# A minibinder interface on ribosomal protein uL18

A phenylalanine ends the chain of large ribosomal subunit protein uL18 from Polynucleobacter asymbioticus, placing an aromatic ring in a site otherwise rich in arginine. This protein is the target of a 63-residue helical minibinder. All structures and outcomes described here are computed, and no judgment of binding has been checked by experiment.

Target sequence: MNKDESRQRRARQTRIRIAEAQANRLTVIRSNTHISAQVYSPCGTKVVAAASTMEKDLRQAIKNGGNAQAAAQIGKLVAERAVKAGVVDVAFDRSGHRYHGRIKALAEAAREAGLKF

Starting binder: GLSDKDAEDEFEMMLQAVEQGSEINALNALGEVMEDPEDYESLKAFAAKHPKYARLLERLLAQ

Structure prediction before any mutation:
Amino acid sequence: MNKDESRQRRARQTRIRIAEAQANRLTVIRSNTHISAQVYSPCGTKVVAAASTMEKDLRQAIKNGGNAQAAAQIGKLVAERAVKAGVVDVAFDRSGHRYHGRIKALAEAAREAGLKF
Amino acid sequence: GLSDKDAEDEFEMMLQAVEQGSEINALNALGEVMEDPEDYESLKAFAAKHPKYARLLERLLAQ
């Protein structure tokens, strides 16, 4: 990456951070056996919606929290909860994970359930 | 580096973001790939084979 590309990349990162500071944020956290998603308010101090395979009621419904099907269920649930709370437009924070597997499954289910990102 | 399937999935996620009016999410997704030079090289190589994704990449880099 040359100097001009590096500068443009840094400028884009600054624009993204500014825009994210003004948006509700869908954040994903995963481990080998669980996946969780939250929608945070723009200031980051309020959780608008959350869903996790660690929730007591979901443990009974979800035997394996480490697969794509569990991730899709969490994506659907967090999106439904966010939409009920009046949030549709979000910035997507995939916590540095590649867009495949569980992250992809969660994101696509969240979009299908009404979140825009 | 990214497999062709993973590169396609990244591009399709970026396209969906642009189509929904969320170009900033598409830019963020591209930025995440660019954090890993081998992944970014794979993404560029995949785009070179697919005019739709080449145009999307050019558009996002011009931002």

On the binder's first helix, Asp6 hydrogen-bonds to target His100, Asp9 and Glu10 form salt bridges with target Lys104 and Arg94, respectively, and Met13 rests against target Tyr99. On the second helix, Asn25 hydrogen-bonds to the target backbone at Val90 and Phe92, while Glu35 pairs with target Arg9. Every mutation is in the binder, and each variant is built on and compared with the best design so far, called the working design.

## The surface around target Arg94 and Tyr99

The first variant, p.Glu32Lys, is computed to be unfavorable. The original glutamate, on the second helix, lies against target Arg94, whereas the lysine cannot be placed reliably. Repulsion between lysine and arginine is a plausible cause, and the starting sequence remains the working design.

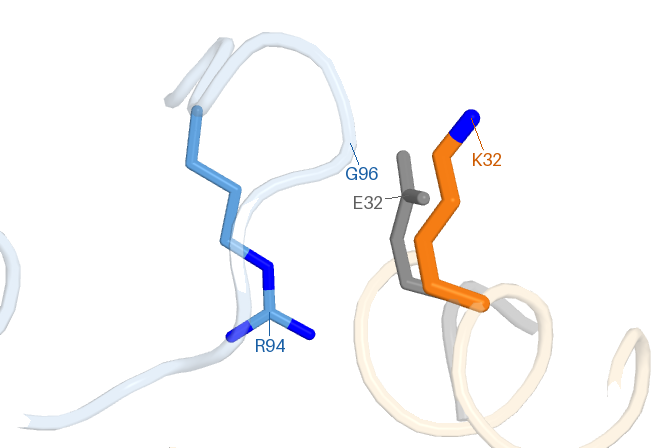
The p.Glu32Lys site, with the old side chain in gray, the new one in orange, and target Arg94 and Gly96 in blue. These views use one predicted model apiece and draw its polar contacts as dashes; the text counts only contacts that most of the models share.

For p.Met13Phe/p.Gln20Ser, the predicted effect is strongly positive. Phe13 keeps the methionine's contact with target Tyr99 and its backbone hydrogen bond to target Arg111, and adds packing against target Phe92, Arg111 and Phe117. A broad, rigid ring probably fills this aromatic patch better than a flexible chain does. Ser20 gives up the glutamine's hydrogen bond to the target Phe117 backbone and only grazes the surface. Both mutations enter the working design, although this comparison cannot apportion the gain.

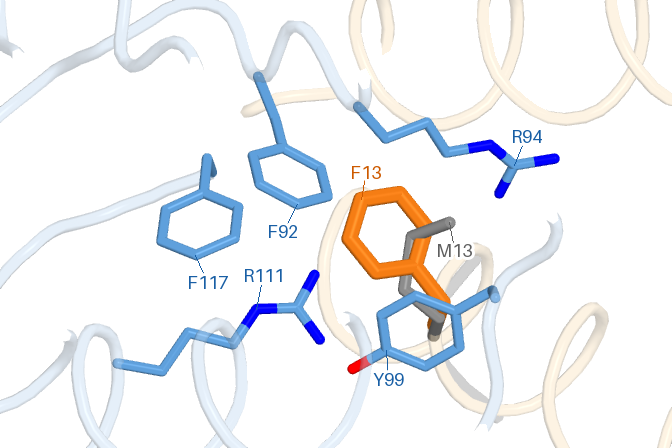
The p.Met13Phe mutation among target Phe92, Arg94, Tyr99, Arg111 and Phe117.

The pair p.Asp9Glu/p.Ala17Gly has a strongly negative predicted effect. Glu9 retains the salt bridge to target Lys104, and position 17 remains at the fringe of target Arg111 and Phe117, so the contacts do not explain the loss. Glycine may destabilize the first helix, but neither mutation is tested alone.

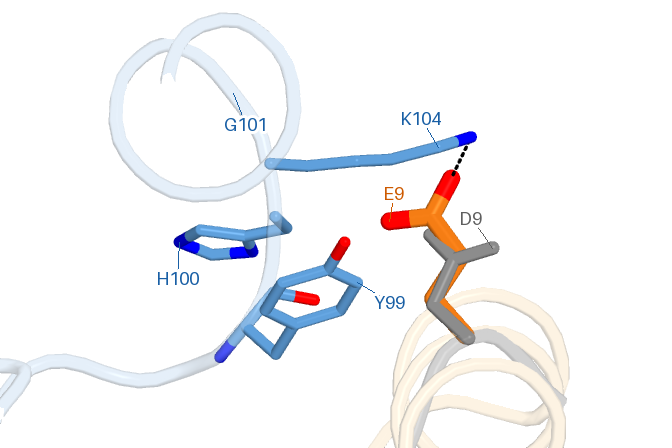
The p.Asp9Glu mutation with target Tyr99, His100, Gly101 and Lys104.

Combining p.Ser20Phe/p.Glu35Asp is computed to be unfavorable. Phe20 lies against target Arg111 and Lys116, where serine made little contact. Asp35 preserves the salt bridge to target Arg9, which also gains a hydrogen bond from the backbone of binder Gly31. These contacts offer no evident reason for the decline, and the pair is discarded.

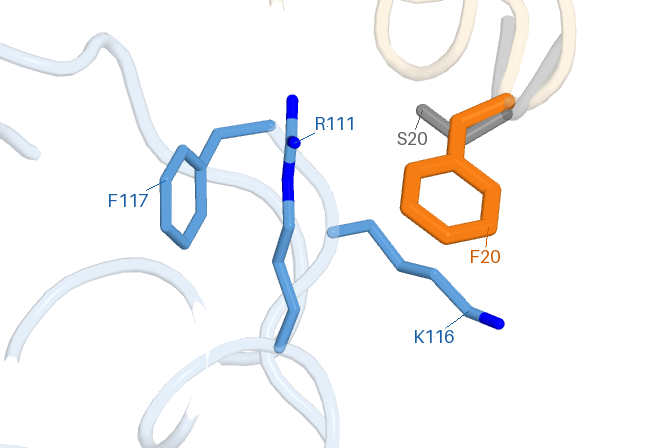
The p.Ser20Phe mutation beside target Arg111, Lys116 and Phe117.

With the reversion p.Phe13Met, the predicted effect is strongly negative. Methionine still touches target Phe92 and Tyr99, but loses the packing against target Arg111 and Phe117 and the backbone hydrogen bond to that arginine. Because Ser20 stays in place, this variant isolates position 13 and points to the ring as the main source of the earlier gain. Phe13 is retained.

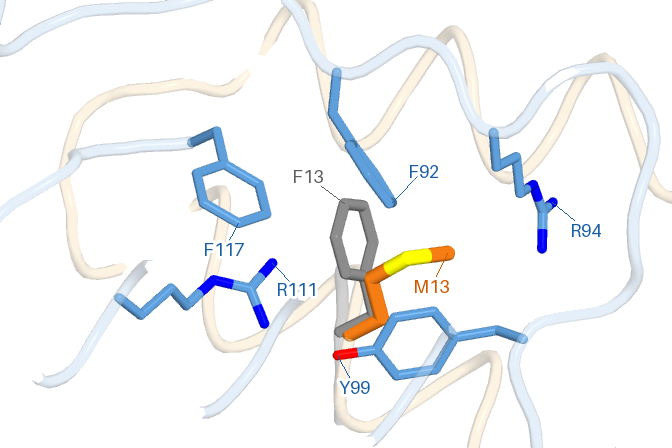
The p.Phe13Met reversion among target Phe92, Arg94, Tyr99, Arg111 and Phe117.

## The second helix and the target's amino-terminal helix

The single mutation p.Leu27Lys is computed to be favorable and joins the working design. Leu27 lay against target Ile16, while the lysine has no persistent partner. Binder Ile24 and Asn28 also leave target Ile16, and Ile24 leaves target Ala19. Instead, Asn28 settles against target Thr14, and binder Glu32 gains a hydrogen bond to that threonine and contact with target Arg10. The benefit therefore seems indirect: removing a hydrophobic contact may let the two helices meet in a better arrangement.

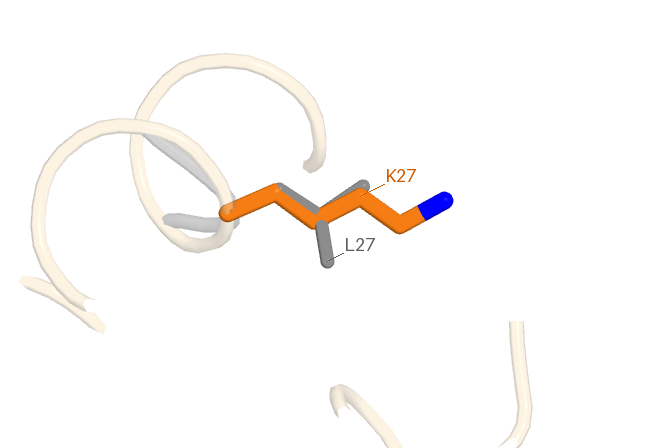
The p.Leu27Lys site, with the previous binder superimposed on the new pose.

Introducing p.Glu32His has a negative predicted effect. In the working design, Glu32 combines its contacts to target Arg10 and Thr14 with a salt bridge to target Arg94. Histidine spreads over target Arg10, Arg94, Gly96 and His97 and hydrogen-bonds to Arg94, but loses both the salt bridge and the bond to Thr14. Wider contact apparently does not replace a well-placed carboxylate.

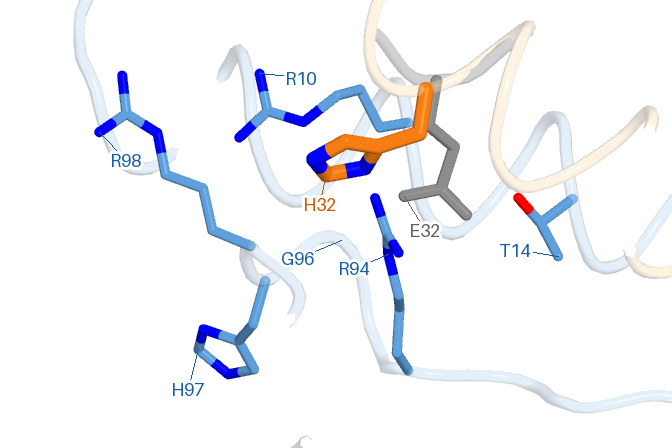
The p.Glu32His mutation with target Arg10, Thr14, Arg94, Gly96, His97 and Arg98.

The variant p.Ser22Leu/p.Glu32Met is computed to be unfavorable. In the loop between the binder's first two helices, Leu22 keeps the serine's contact with target Phe117 and reaches target Asp89 and Lys116. Met32 lies along target Arg10, Arg94 and Gly96 without the glutamate's polar bonds. Their loss is a reasonable explanation, although the leucine may contribute.

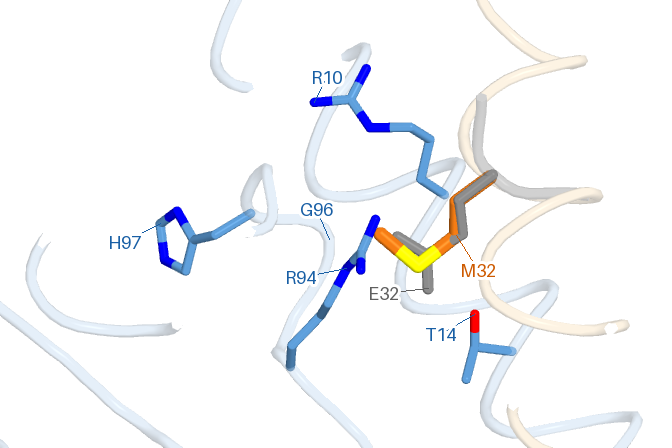
The p.Glu32Met mutation near target Arg10, Thr14, Arg94, Gly96 and His97.

For p.Glu32Trp, the predicted effect is strongly negative. Tryptophan keeps a hydrogen bond to target Thr14 and rests against that residue and target Arg94. However, the salt bridge and the contact with target Arg10 disappear, and binder Asn28 loses its hold on Thr14. The bulky indole may disturb its neighbors in addition to removing the charge.

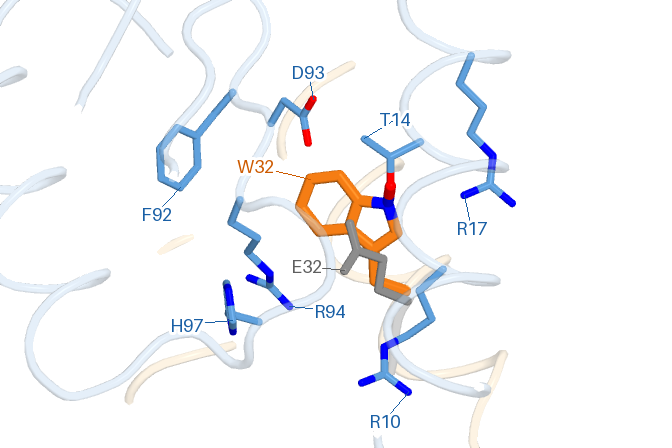
The p.Glu32Trp mutation amid target residues including Arg10, Thr14, Arg17 and Arg94.

The combination p.Ser22Leu/p.Asn28Thr is computed to be highly unfavorable. Leu22 again adds target Asp89 and Lys116 to its contacts, while Thr28 keeps target Thr14 and adds target Arg17. The contacts alone do not account for the result. A β-branched threonine may suit the helix poorly, but its effect cannot be separated from that of the leucine.

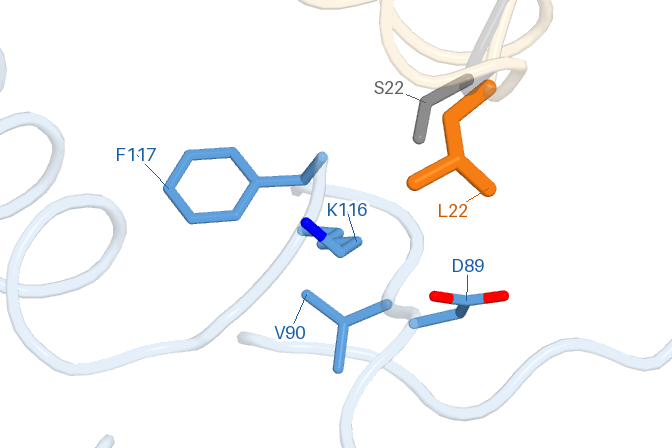
The p.Ser22Leu mutation beside target Asp89, Val90, Lys116 and Phe117.

## The target's basic side chains and their binder neighbors

A strongly negative effect is predicted for p.Asp6Glu/p.Glu35Arg. The longer acid at position 6 trades its hydrogen bond and packing with target His100 for a salt bridge to target Arg98. Glu35 had paired with target Arg9 and touched target Arg10, whereas Arg35 finds no lasting contact. Charge reversal beside these arginines is a likely cost, possibly compounded by the departure from His100.

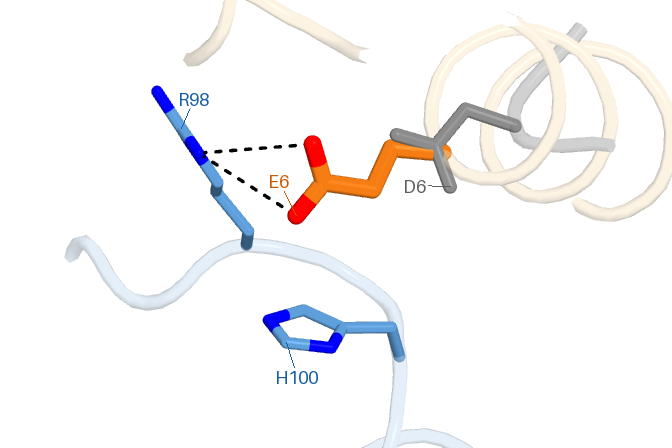
The p.Asp6Glu mutation with target Arg98 and His100.

On its own, p.Glu32Gln is computed to be unfavorable. Glutamine stays against target Arg10 and hydrogen-bonds to target Arg94 and the backbone of target Gly96 and His97, but lacks the salt bridge and the bond to target Thr14. Since glutamine is nearly the same size as glutamate, this comparison gives the clearest suggestion that the charge itself matters.

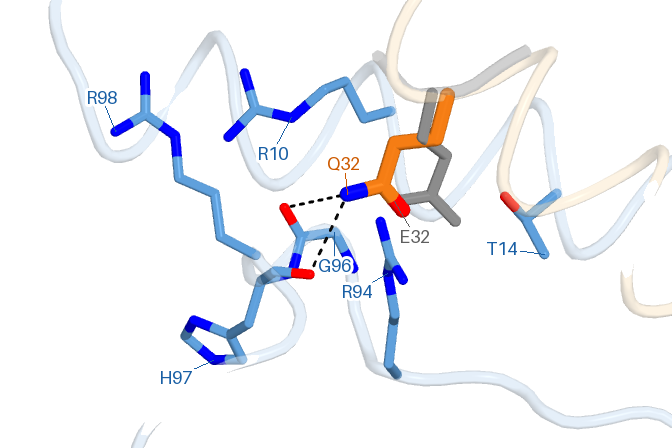
The p.Glu32Gln mutation near target Arg10, Thr14, Arg94, Gly96, His97 and Arg98.

The predicted effect of p.Glu10Gln/p.Ala29Met is strongly negative. Gln10 loses the salt bridge to target Arg94 and the hydrogen bond to the target Tyr99 backbone. Met29 reaches target Phe117, whereas alanine only brushed Arg94. Elsewhere, binder Asn25 loses its bond to the target Phe92 backbone, and binder Glu32 comes close to the like-charged target Asp93. The missing charge, the added bulk or both may push the binder out of register.

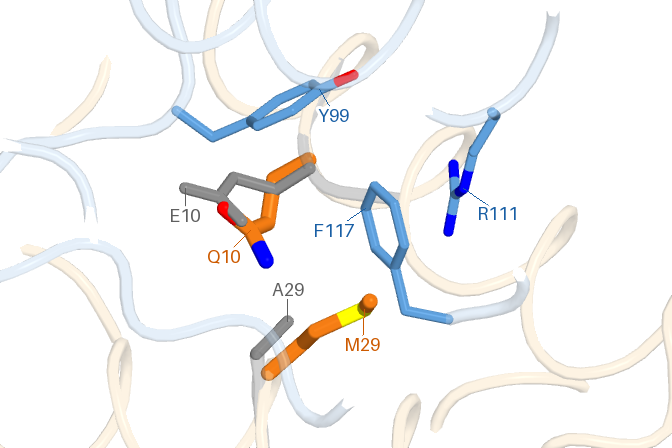
The p.Glu10Gln/p.Ala29Met mutations with target Tyr99, Arg111 and Phe117, the previous binder overlaid on the new pose.

The mutation p.Glu32Arg is computed to be highly unfavorable. It replaces the salt bridge to target Arg94 with a close approach of positive charges. Binder Glu35 loses target Arg9 and Arg10, while binder Ile24, Lys27 and Asn28 pick up target Ala19, Ile16 and Glu20, respectively. Repulsion appears to shift the second helix along the target, spreading the damage beyond the mutated position.

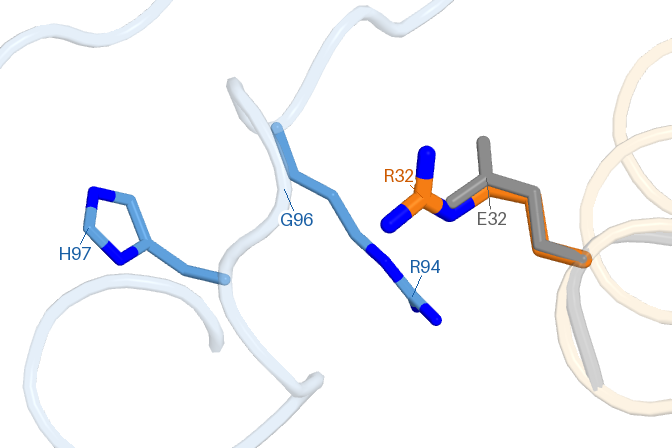
The p.Glu32Arg mutation with target Arg94, Gly96 and His97, the previous binder overlaid on the new pose.

When p.Phe13Met/p.Glu32Gln are made together, the predicted effect is strongly negative. Met13 again falls short of target Arg111 and Phe117, and Gln32 again substitutes hydrogen bonds for the salt bridge to target Arg94. Each mutation is unfavorable alone, and a new backbone hydrogen bond from binder Ala29 to Arg94 evidently does not compensate.

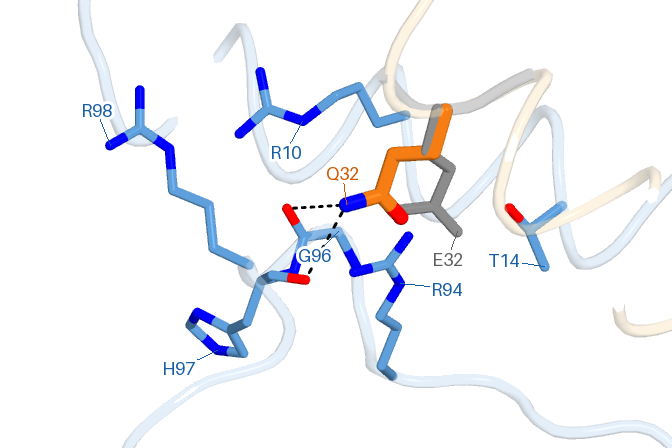
The p.Glu32Gln site of this variant, with target Arg10, Thr14, Arg94, Gly96, His97 and Arg98.

The variant p.Glu32Ser has a negative predicted effect. Serine scarcely reaches target Arg10 and Arg94 and makes no bond to target Thr14, although binder Asn28 gains contact with target Arg17. The side chain is probably too short, as well as uncharged, to link these parts of the target. The working design keeps Glu32.

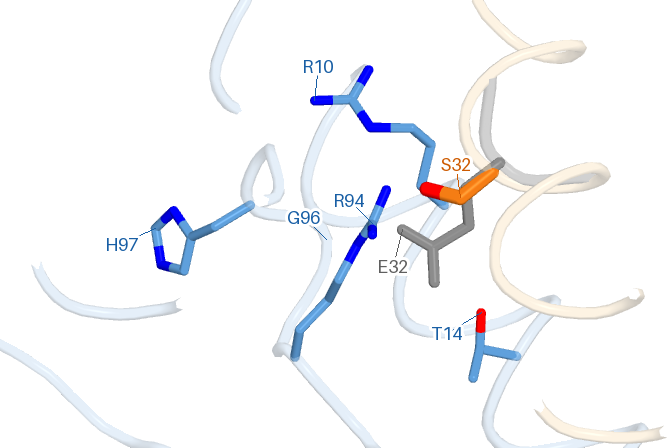
The p.Glu32Ser mutation near target Arg10, Thr14, Arg94, Gly96 and His97.

## The interface as a whole

The best design overall carries p.Met13Phe/p.Gln20Ser/p.Leu27Lys. It is computed to be far more favorable than the starting binder, and its interface is predicted with confidence.

Final binder: GLSDKDAEDEFEFMLQAVESGSEINAKNALGEVMEDPEDYESLKAFAAKHPKYARLLERLLAQ

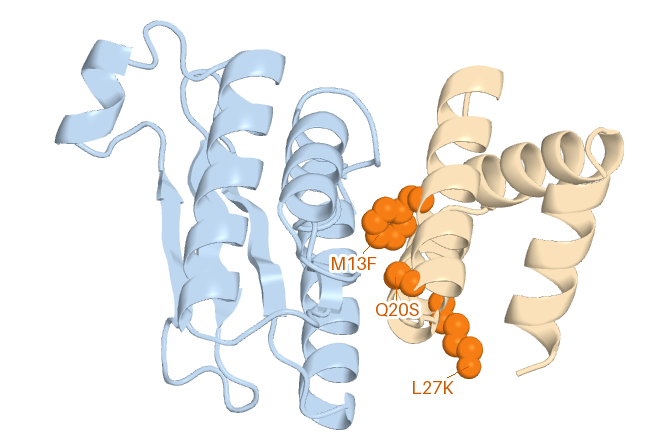
The final complex, with the target in pale blue, the binder in pale orange and the side chains that differ from the start as orange spheres.

The predictions favor an aromatic anchor flanked by acidic side chains. Binder position 13 does better with phenylalanine than with methionine, reaching across target Phe92, Tyr99, Arg111 and Phe117. Position 32 favors glutamate over every replacement tried, apparently because it can pair with target Arg94 while hydrogen-bonding to target Thr14. At position 27, lysine is preferred to a leucine resting on target Ile16.

The modelled interface also retains binder Asp6 at target His100, Asp9 at target Lys104, Glu10 at target Arg94 and Glu35 at target Arg9, although these acids are changed only alongside other mutations. Binder Asn25, bonded to the target backbone, and binder Asp39, paired with target Arg98, are never varied.

The predictions argue against positive charge facing the target's arginines, against neutral or bulky replacements for Glu32, and against giving up the ring at position 13. Larger hydrophobic residues at binder positions 20, 22 and 29 add contacts but appear only in unfavorable pairs, so extra contact alone is a poor guide to predicted binding on this surface.